Designing an antibody against a peptidase C39-like protein

The target, a peptidase C39-like domain-containing protein from Phyllobacteriaceae: MRLVKQLHRHLPDQGIYGDCARTVIACLLDLDPEDVPHAHRELAAGEQQEMHDAFLLDRGILRISIPVQIAEIEKALEWGAYYAKGMPYVLAGTSRTGVNHVVIAHGREIIWDPSLTDAGIIGPCDDGLYWFELLVRPL

The starting antibody Fv: VH: EVQLVESGGGLVQPGGSLRLSCAASGFSFIYARMHWVRQAPGKGLEWVASIRQVVNETYYADSVKGRFTISADTSKNTAYLQMNSLRAEDTAVYYCARSSNTRGFEYWGQGTLVTVSS VL: DIQMTQSPSSLSASVGDRVTITCRASQSIGNYLAWYQQKPGKAPKLLIYSANRLQSGVPSRFSGSRSGTDFTLTISSLQPEDFATYYCQQDLSLPLTFGQGTKVEIK

Folding the sequences together gives this model.
Amino acid sequence: MRLVKQLHRHLPDQGIYGDCARTVIACLLDLDPEDVPHAHRELAAGEQQEMHDAFLLDRGILRISIPVQIAEIEKALEWGAYYAKGMPYVLAGTSRTGVNHVVIAHGREIIWDPSLTDAGIIGPCDDGLYWFELLVRPL
Amino acid sequence: EVQLVESGGGLVQPGGSLRLSCAASGFSFIYARMHWVRQAPGKGLEWVASIRQVVNETYYADSVKGRFTISADTSKNTAYLQMNSLRAEDTAVYYCARSSNTRGFEYWGQGTLVTVSS
Amino acid sequence: DIQMTQSPSSLSASVGDRVTITCRASQSIGNYLAWYQQKPGKAPKLLIYSANRLQSGVPSRFSGSRSGTDFTLTISSLQPEDFATYYCQQDLSLPLTFGQGTKVEIK
């Protein structure tokens, strides 16, 4: 796993769209961030997920995405630690900068935050849910 | 349970050296950010150095840059502060601390006293 | 470097009082602020992170707030165990910097 930072902050008022989602994929797959697709525009609902799922599928990889209704981040990490079975996983929530954000966790700990500002995760996403994601190769 | 235990403090003459240790337990040491924070007698807190082990990056306050070296040994779950060319103004209690995920310095050790005096 | 200025430097209060301590950053730091409590001879203890989030195990009488570059720690009803020195700290950029501290004493 390569640990890399985002190339772009999330500043949509300046036309700059943050690339944390593609960056965590790049980390988990040992890729340069620029090799993972990223949109430089506002995306329709689900469009980013579809773009990344297609990219992963072309590489023989599926993304399992599980929404969980848990208020406290410590309990969300306990849930992830139990179900990830020792694998690193992606945790999505709301960052200190007030936007939805993704980090890489292992066990009960956030081990890598791709943000340029150490934005982290302080609570659920704006839909009220944490999202847990695993990248897997089908048998 | 998270524990941080500092050791290696003592009395040293100006220009001398000391090595502080911070033995850690209760967490995944390799992924942790480890820090040294010092407090001179009767004074406030001053950040000294940080290490991000997973990317092998180290950071230093200007007051100690070139004289102090932070390091870690993952096989021993221990962080170190090598202090060289010590000065009287380095006299302080040195705390080891851990941070993660927006939490600031979430865990602290008990501190170890370093006295630099003729 | 980002300077953190605490006010007041000290205060006297009675058990049950509402206590307010402020911290001002020399430039914008967003919510990248923590509050610590320190008792004599002890290590600091984290109270508040990310400006307004209560650390696990910290009593709910402690709270944090932000207005621009001004940050406030509030103790809604001071208890005997709350007489201590309080520090703010920014964690946006290096060097990580602390306020000079606020000593809360018995009136």
């Amino acid at each position: 796993m390569r640990l890399v930072k985002q190339l772009h902050r999330h500043l949509p008022d300046q036309g700059i769209y943050g690339d944390c989602a593609r960056t965590v994929i790049a980390c988990l797959l040992d890729l340069d961030p620029e090799d993972v697709p990223h949109a430089h525009r506002e995306l329709a609902a689900g469009e980013q997920q579809e773009m990344h799922d297609a990219f992963l599928l072309d590489r023989g990889i599926l993304r399992i995405s599980i929404p969980v209704q848990i208020a406290e981040i410590e309990k969300a990490l306990e849930w992830g630690a139990y179900y990830a079975k020792g694998m690193p996983y992606v945790l999505a929530g709301t960052s200190r900068t007030g936007v939805n954000h993704v980090v890489i966790a292992h066990g009960r700990e956030i081990i890598w935050d791709p943000s340029l500002t150490d934005a982290g995760i302080i609570g659920p996403c704006d839909d009220g849910l944490y999202w847990f994601e695993l990248l897997v190769r089908p048998l | 349970e998270v524990q941080l235990v500092e050791s290696g403090g003592g009395l040293v003459q100006p220009g001398g050296s000391l090595r502080l240790s911070c033995a850690a337990s209760g967490f995944s040491f390799i992924y942790a950010r480890m820090h040294w924070v010092r407090q001179a007698p009767g004074k406030g807190l001053e950040w000294v150095a940080s290490i991000r082990q997973v990317v092998n990056e180290t950071y230093y306050a200007d007051s100690v840059k070139g004289r102090f070296t932070i390091s870690a040994d993952t096989s021993k779950n221990t962080a170190y502060l090598q202090m060289n060319s010590l000065r009287a103004e380095d006299t302080a209690v040195y705390y080891c601390a851990r941070s993660s995920n927006t939490r600031g310095f979430e865990y602290w050790g008990q501190g170890t006293l370093v006295t630099v005096s003729s | 470097d980002i300077q953190m200025t605490q006010s007041p430097s000290s205060l006297s209060a009675s058990v049950g009082d509402r206590v307010t301590i402020t911290c001002r950053a020399s430039q914008s730091i967003g919510n990248y602020l923590a509050w610590y409590q320190q008792k004599p001879g002890k290590a600091p203890k984290l109270l508040i992170y990310s400006a307004n989030r209560l650390q696990s195990g910290v009593p709910s009488r402690f709270s944090g707030s932000r207005s621009g570059t001004d940050f406030t720690l509030t103790i809604s009803s001071l208890q005997p165990e709350d007489f201590a020195t309080y520090y703010c700290q920014q964690d946006l950029s290096l060097p990580l910097t602390f306020g000079q501290g606020t000593k809360v004493e018995i009136k």

Numbering runs sequentially along each chain. Antibody residues are marked heavy or light, and unmarked residues belong to the target. The site combines loops carrying Arg96, Thr117, Asp118 and Ile122, a strand carrying Ile110, Ile111 and Trp112, and a helix carrying Glu74. All structures and binding outcomes here are model predictions, not laboratory measurements. Each trial modifies the best design so far, called the template.

1. Problem: Light Arg53 rests against Ile122 and hydrogen-bonds to its backbone, while light Asp91 forms a salt bridge with Arg96. What follows from changing light arginine 53 to leucine and light aspartate 91 to glutamine? Solution: A large predicted loss, so the template stays. The variant cannot be placed reliably on the target. Removing two polar links may be responsible, but their shares are unknown.

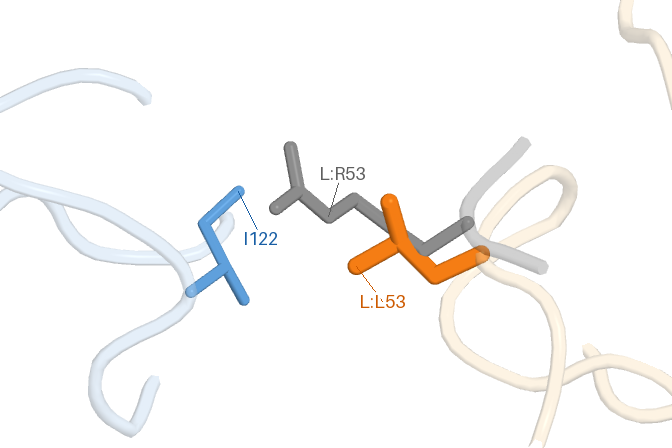
Light arginine 53 to leucine beside Ile122, with the old side chain gray, the new one orange and the target's residues blue. Each close-up shows one of several predicted models, with close polar atoms joined by dashes; some don't hold up in repeat predictions, and the text doesn't count them.

2. Problem: Light Tyr32 lies against Arg96, Thr117 and Asp118 and hydrogen-bonds to Thr117; light Ser50 also touches Arg96. What if we change light tyrosine 32 to arginine and light serine 50 to glycine? Solution: Computed binding goes down sharply, and both changes are dropped. No dependable complex emerges, possibly because Arg96 repels the added positive charge.

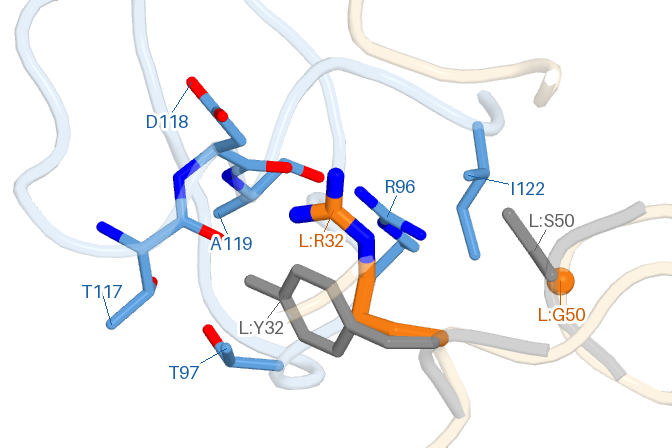
Light tyrosine 32 to arginine and light serine 50 to glycine, overlaid on the template's pose near Arg96 and Thr117.

3. Problem: Heavy Ser28 grazes Glu109, and light Tyr32 and light Ser50 both meet Arg96. How does the design fare with heavy serine 28 to glycine, light tyrosine 32 to glutamine and light serine 50 to aspartate? Solution: The predicted loss is large, and the template stands. The new contacts are uncertain, but an acid near Arg96 apparently cannot rescue this combination, which removes an aromatic ring.

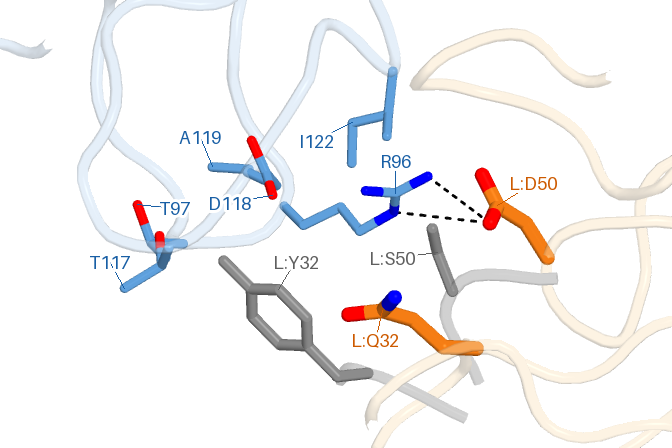
Light tyrosine 32 to glutamine and light serine 50 to aspartate, with Arg96, Thr117 and Asp118.

4. Problem: Heavy Tyr31 leans on Ile111, and light Tyr32 hydrogen-bonds to Thr117. What comes of heavy tyrosine 31 to isoleucine with light tyrosine 32 to phenylalanine? Solution: Computed binding goes far down, and the pair is discarded. Without a trustworthy structure, either the ring lost beside Ile111 or the hydroxyl lost beside Thr117 could be the cause.

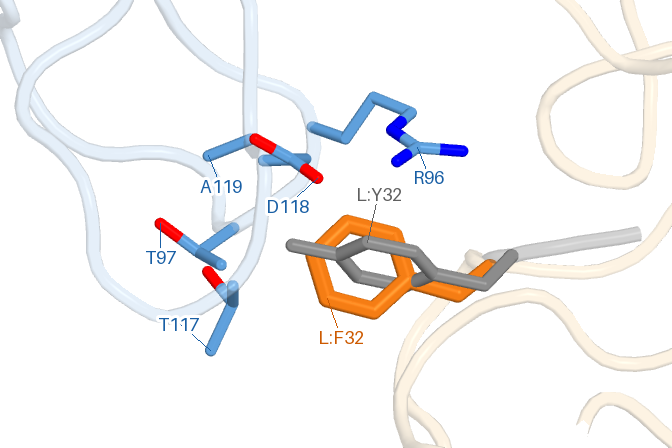
Light tyrosine 32 to phenylalanine among Arg96, Thr117 and Asp118.

5. Problem: Light Ser50 contacts Arg96, and light Arg53 bonds to the Ile122 backbone. What happens with light serine 50 to glycine and light arginine 53 to glutamine? Solution: The template remains after a large predicted loss. The antibody's placement is unclear; glutamine may be too short for the backbone bond, and glycine may loosen the loop.

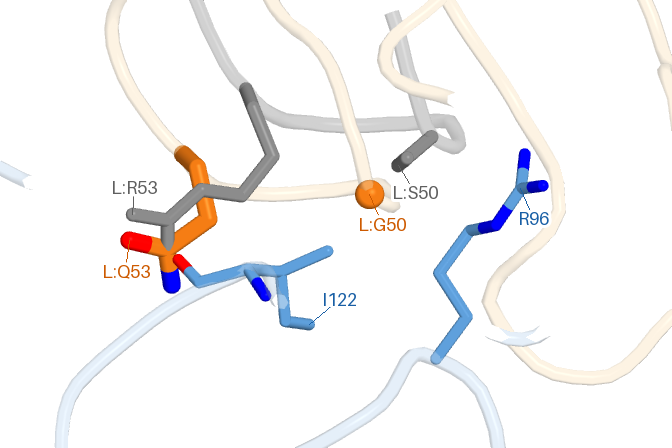
Light arginine 53 to glutamine and light serine 50 to glycine near Arg96 and Ile122.

6. Problem: Heavy Tyr31 touches Ile111, heavy Arg103 pairs with Glu74, and light Tyr32 meets Arg96 and Thr117. What about heavy tyrosine 31 to leucine, heavy arginine 103 to glutamate and light tyrosine 32 to leucine? Solution: Computed binding goes down steeply, so none is kept. No reliable arrangement is found. Losing two rings and setting an acid beside Glu74 are both plausible costs.

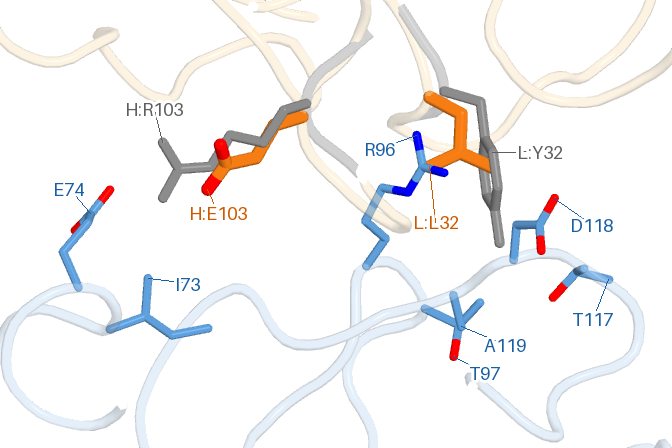
Light tyrosine 32 to leucine and heavy arginine 103 to glutamate, overlaid on the template's pose near Glu74, Arg96 and Thr117.

7. Problem: Light Asn31 only brushes Arg96, while light Tyr32 contacts Arg96, Thr117 and Asp118. What results from light asparagine 31 to alanine with light tyrosine 32 to phenylalanine? Solution: A predicted gain makes this the template. Light Ala31 still brushes Arg96. Light Phe32 gives up the hydrogen bonds and nestles among Arg96, Thr97, Thr117 and Ala119, and light Leu92 now reaches Thr117. The ring seems to matter more than its hydroxyl, which casts suspicion on the heavy change in trial 4.

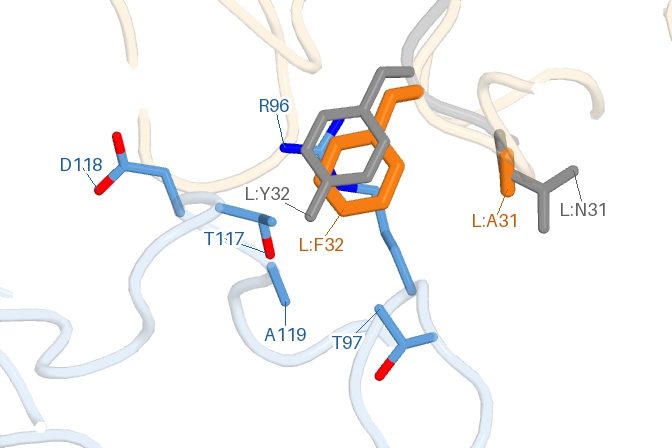
Light tyrosine 32 to phenylalanine and light asparagine 31 to alanine, with Arg96, Thr97, Thr117 and Ala119.

8. Problem: Heavy Thr102 sits against Arg96, Gly120 and Ile122, and heavy Arg103 bridges to Glu74. How do heavy threonine 102 to proline and heavy arginine 103 to phenylalanine fare? Solution: Computed binding goes down, and the template holds. Heavy Pro102 touches Arg96, Ile121 and Ile122, and heavy Phe103 meets Ile73 and Glu74. Heavy Asn101 leaves Ile110 to hydrogen-bond with Asp113 and the Asp118 backbone, while heavy Val54 loses Trp112. Rigid proline may reshape the loop at the expense of hydrophobic contact.

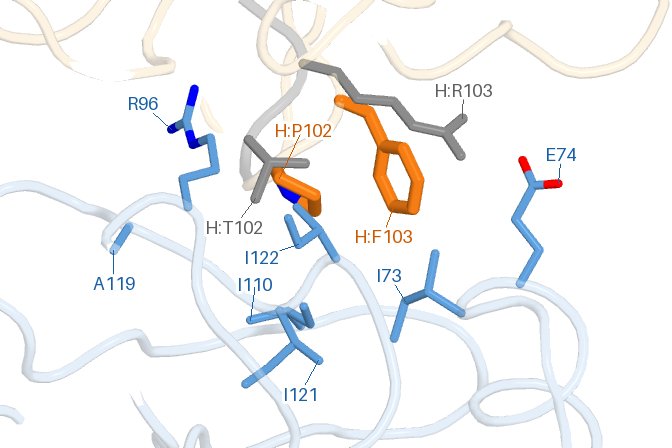
Heavy threonine 102 to proline and heavy arginine 103 to phenylalanine near Ile73, Glu74, Arg96 and Ile122.

9. Problem: Heavy Arg52 pairs with Asp118 but lies near the positive Lys5, and light Arg53 holds the Ile122 backbone. What if we change heavy arginine 52 to lysine and light arginine 53 to serine? Solution: A large predicted loss rules the pair out. The geometry is unresolved, though arginine's reach and multiple hydrogen-bond donors may matter at either position.

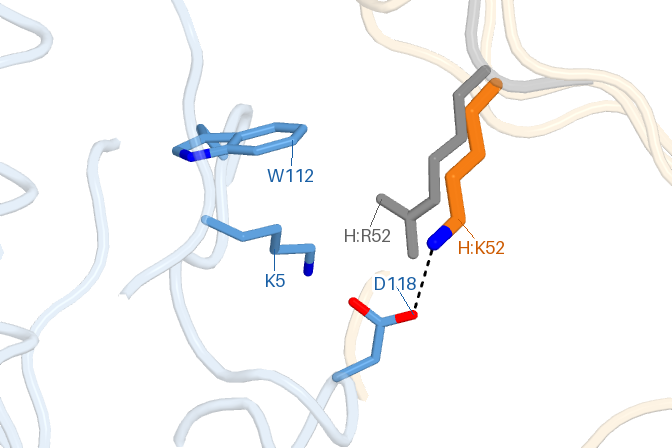
Heavy arginine 52 to lysine beside Lys5, Trp112 and Asp118.

10. Problem: Heavy Val54 touches Leu3 and Trp112, heavy Asn101 touches Ile110, and light Gly30 has no consistent partner. What follows from heavy valine 54 to isoleucine, heavy asparagine 101 to isoleucine and light glycine 30 to tyrosine? Solution: Computed binding goes up, and all three enter the template. Heavy Ile54 keeps the same partners, heavy Ile101 spans Ile110, Asp113 and Asp118, and light Tyr30 reaches Thr97. Heavy Arg98 gains a salt bridge with Glu109, and light Ala31 settles against Arg96 with a hydrogen bond between their backbones. The larger side chains probably fill the interface better, though none can be credited alone.

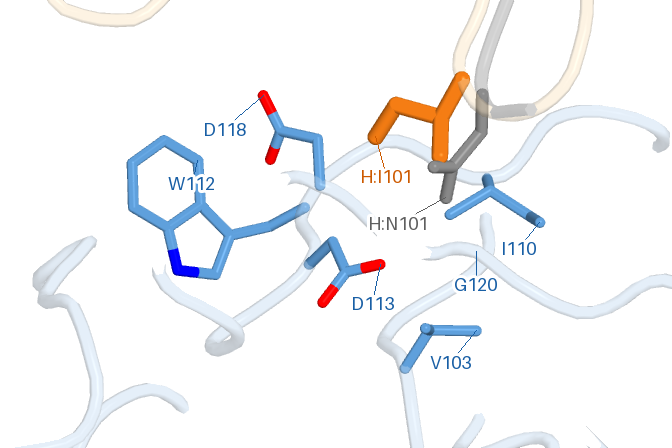
Heavy asparagine 101 to isoleucine among Ile110, Trp112, Asp113 and Asp118.

11. Problem: Heavy Ile54 lies on Leu3 and Trp112, and light Asp91 pairs with Arg96. What do heavy isoleucine 54 to arginine and light aspartate 91 to tyrosine bring? Solution: They bring a large predicted loss and are dropped. No credible complex is modelled. Putting charge on a hydrophobic patch and removing a salt bridge could each contribute.

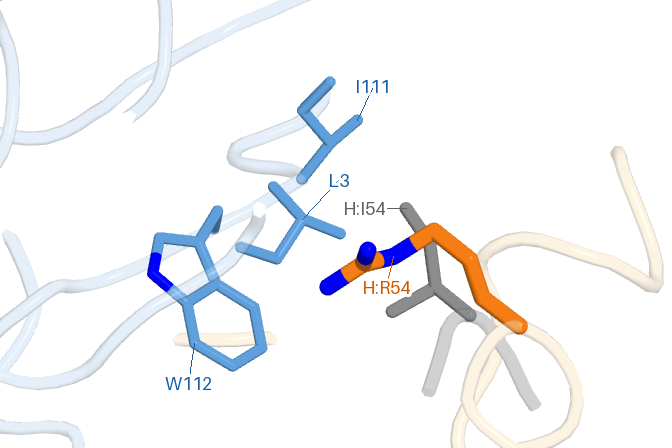
Heavy isoleucine 54 to arginine, overlaid on the template's pose near Leu3, Ile111 and Trp112.

12. Problem: Light Phe32 sits among Arg96, Thr97, Thr117 and Ala119, with light Ser50 also against Arg96. What about light phenylalanine 32 to tryptophan and light serine 50 to threonine? Solution: Computed binding goes down greatly, leaving the template unchanged. The contacts cannot be trusted, but both replacements are bulkier and may crowd Arg96.

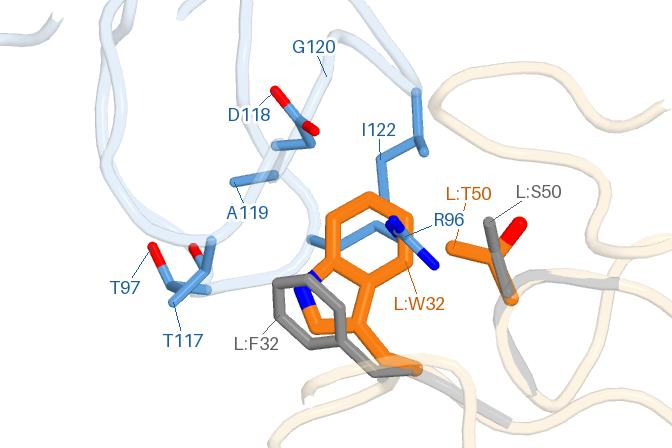
Light phenylalanine 32 to tryptophan and light serine 50 to threonine, overlaid on the template's pose near Arg96, Thr97 and Thr117.

13. Problem: Heavy Thr102 now touches Gly120 and Ile122, and light Ser50 touches Arg96. What comes of heavy threonine 102 to asparagine with light serine 50 to glutamate? Solution: The predicted loss is large, and neither is kept. No clear binding arrangement appears. Glutamate complements Arg96 in charge, but space may be tight at either position.

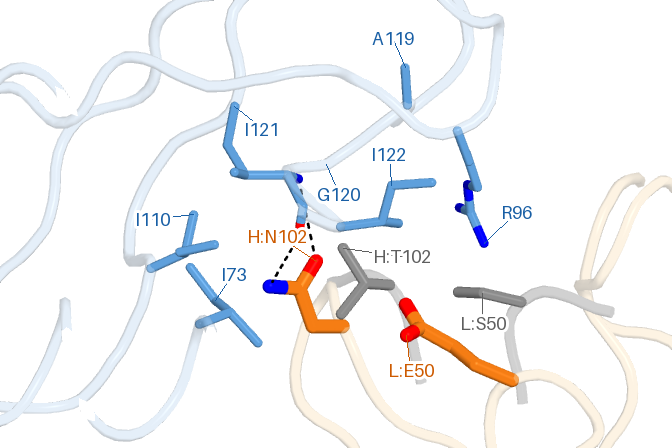
Heavy threonine 102 to asparagine and light serine 50 to glutamate, with Arg96, Gly120 and Ile122.

14. Problem: Heavy Arg103 bridges to Glu74, and light Leu92 rests on Thr117. What happens with heavy arginine 103 to phenylalanine and light leucine 92 to tyrosine? Solution: Computed binding goes up, and the template takes both. Heavy Phe103 lies along Ile73, Glu74 and Leu77, and light Tyr92 stays on Thr117. Heavy Thr102 trades its Gly120 and Ile122 contacts for a hydrogen bond to the Ile121 backbone. Covering the helix's hydrophobic surface may repay the lost salt bridge. Proline thus looks the likelier liability in trial 8, although the templates differ and light Tyr92 may contribute here.

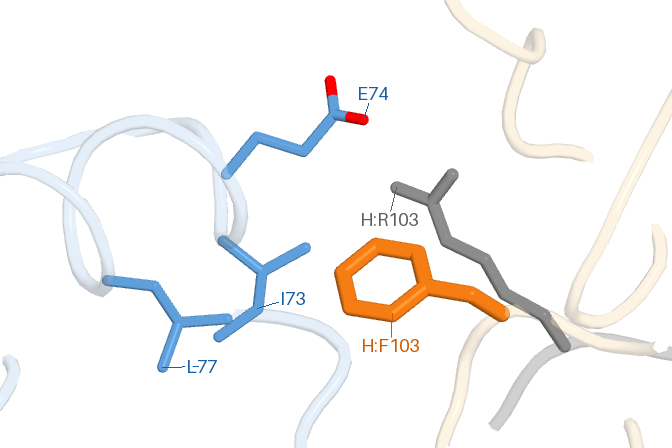
Heavy arginine 103 to phenylalanine beside Ile73, Glu74 and Leu77.

15. Problem: Heavy Ile54 contacts Leu3 and Trp112, heavy Thr102 bonds to Ile121, and light Tyr30 touches Thr97. What results from heavy isoleucine 54 to threonine, heavy threonine 102 to serine and light tyrosine 30 to aspartate? Solution: A predicted loss, so the template stays. Heavy Ser102 keeps the backbone bond and light Asp30 still meets Thr97, but heavy Thr54 retains only Leu3. Reduced hydrophobic contact, notably with Trp112, is a likely cause.

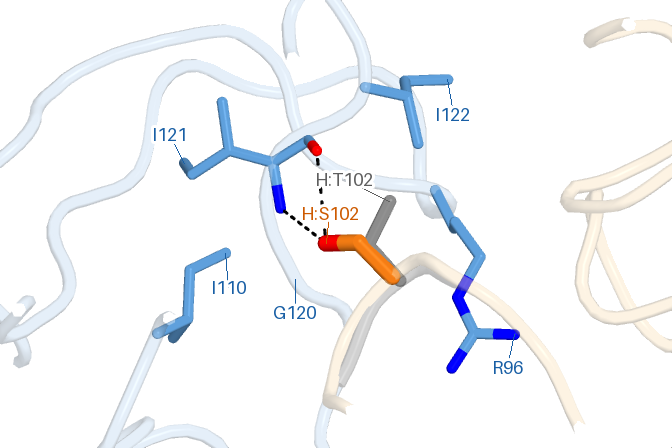
Heavy threonine 102 to serine near Gly120, Ile121 and Ile122.

The best design carries the changes from trials 7, 10 and 14, with a confidently modelled interface and a large predicted gain over the start: VH: EVQLVESGGGLVQPGGSLRLSCAASGFSFIYARMHWVRQAPGKGLEWVASIRQIVNETYYADSVKGRFTISADTSKNTAYLQMNSLRAEDTAVYYCARSSITFGFEYWGQGTLVTVSS VL: DIQMTQSPSSLSASVGDRVTITCRASQSIYAFLAWYQQKPGKAPKLLIYSANRLQSGVPSRFSGSRSGTDFTLTISSLQPEDFATYYCQQDYSLPLTFGQGTKVEIK

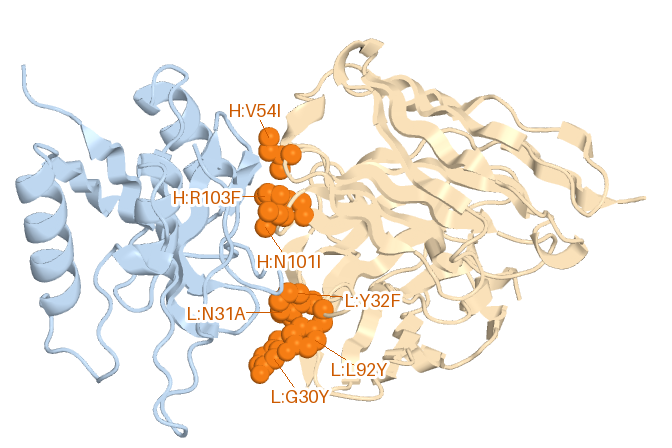
The whole final complex, with the target pale blue, the antibody pale orange and side chains that differ from the start as orange spheres.

What does this target want from a binder? Because every trial combines changes, preferences at single positions are inferences. Around Arg96 and Thr117, the predictions favor phenylalanine at light 32, small residues at light 31 and light 50 (alanine and serine), aspartate at light 91, and tyrosines at light 30 and light 92.

Along the strand and helix, they favor hydrophobic cover: heavy Tyr31 on Ile111, heavy Ile54 and heavy Val55 on Leu3 and Trp112, heavy Ile101 on Ile110 and Trp112, and heavy Phe103 on Ile73 and Leu77. Polar links complete the modelled interface. Heavy Arg33 and heavy Arg52 pair with Asp118, heavy Arg98 pairs with Glu109, and heavy Thr102 and light Arg53 bond to the backbones of Ile121 and Ile122, respectively.

The predictions disfavor combinations that remove or enlarge the ring at light 32, put a polar or charged residue at heavy 54, or replace heavy Tyr31, heavy Thr102, light Ser50, light Arg53 or light Asp91.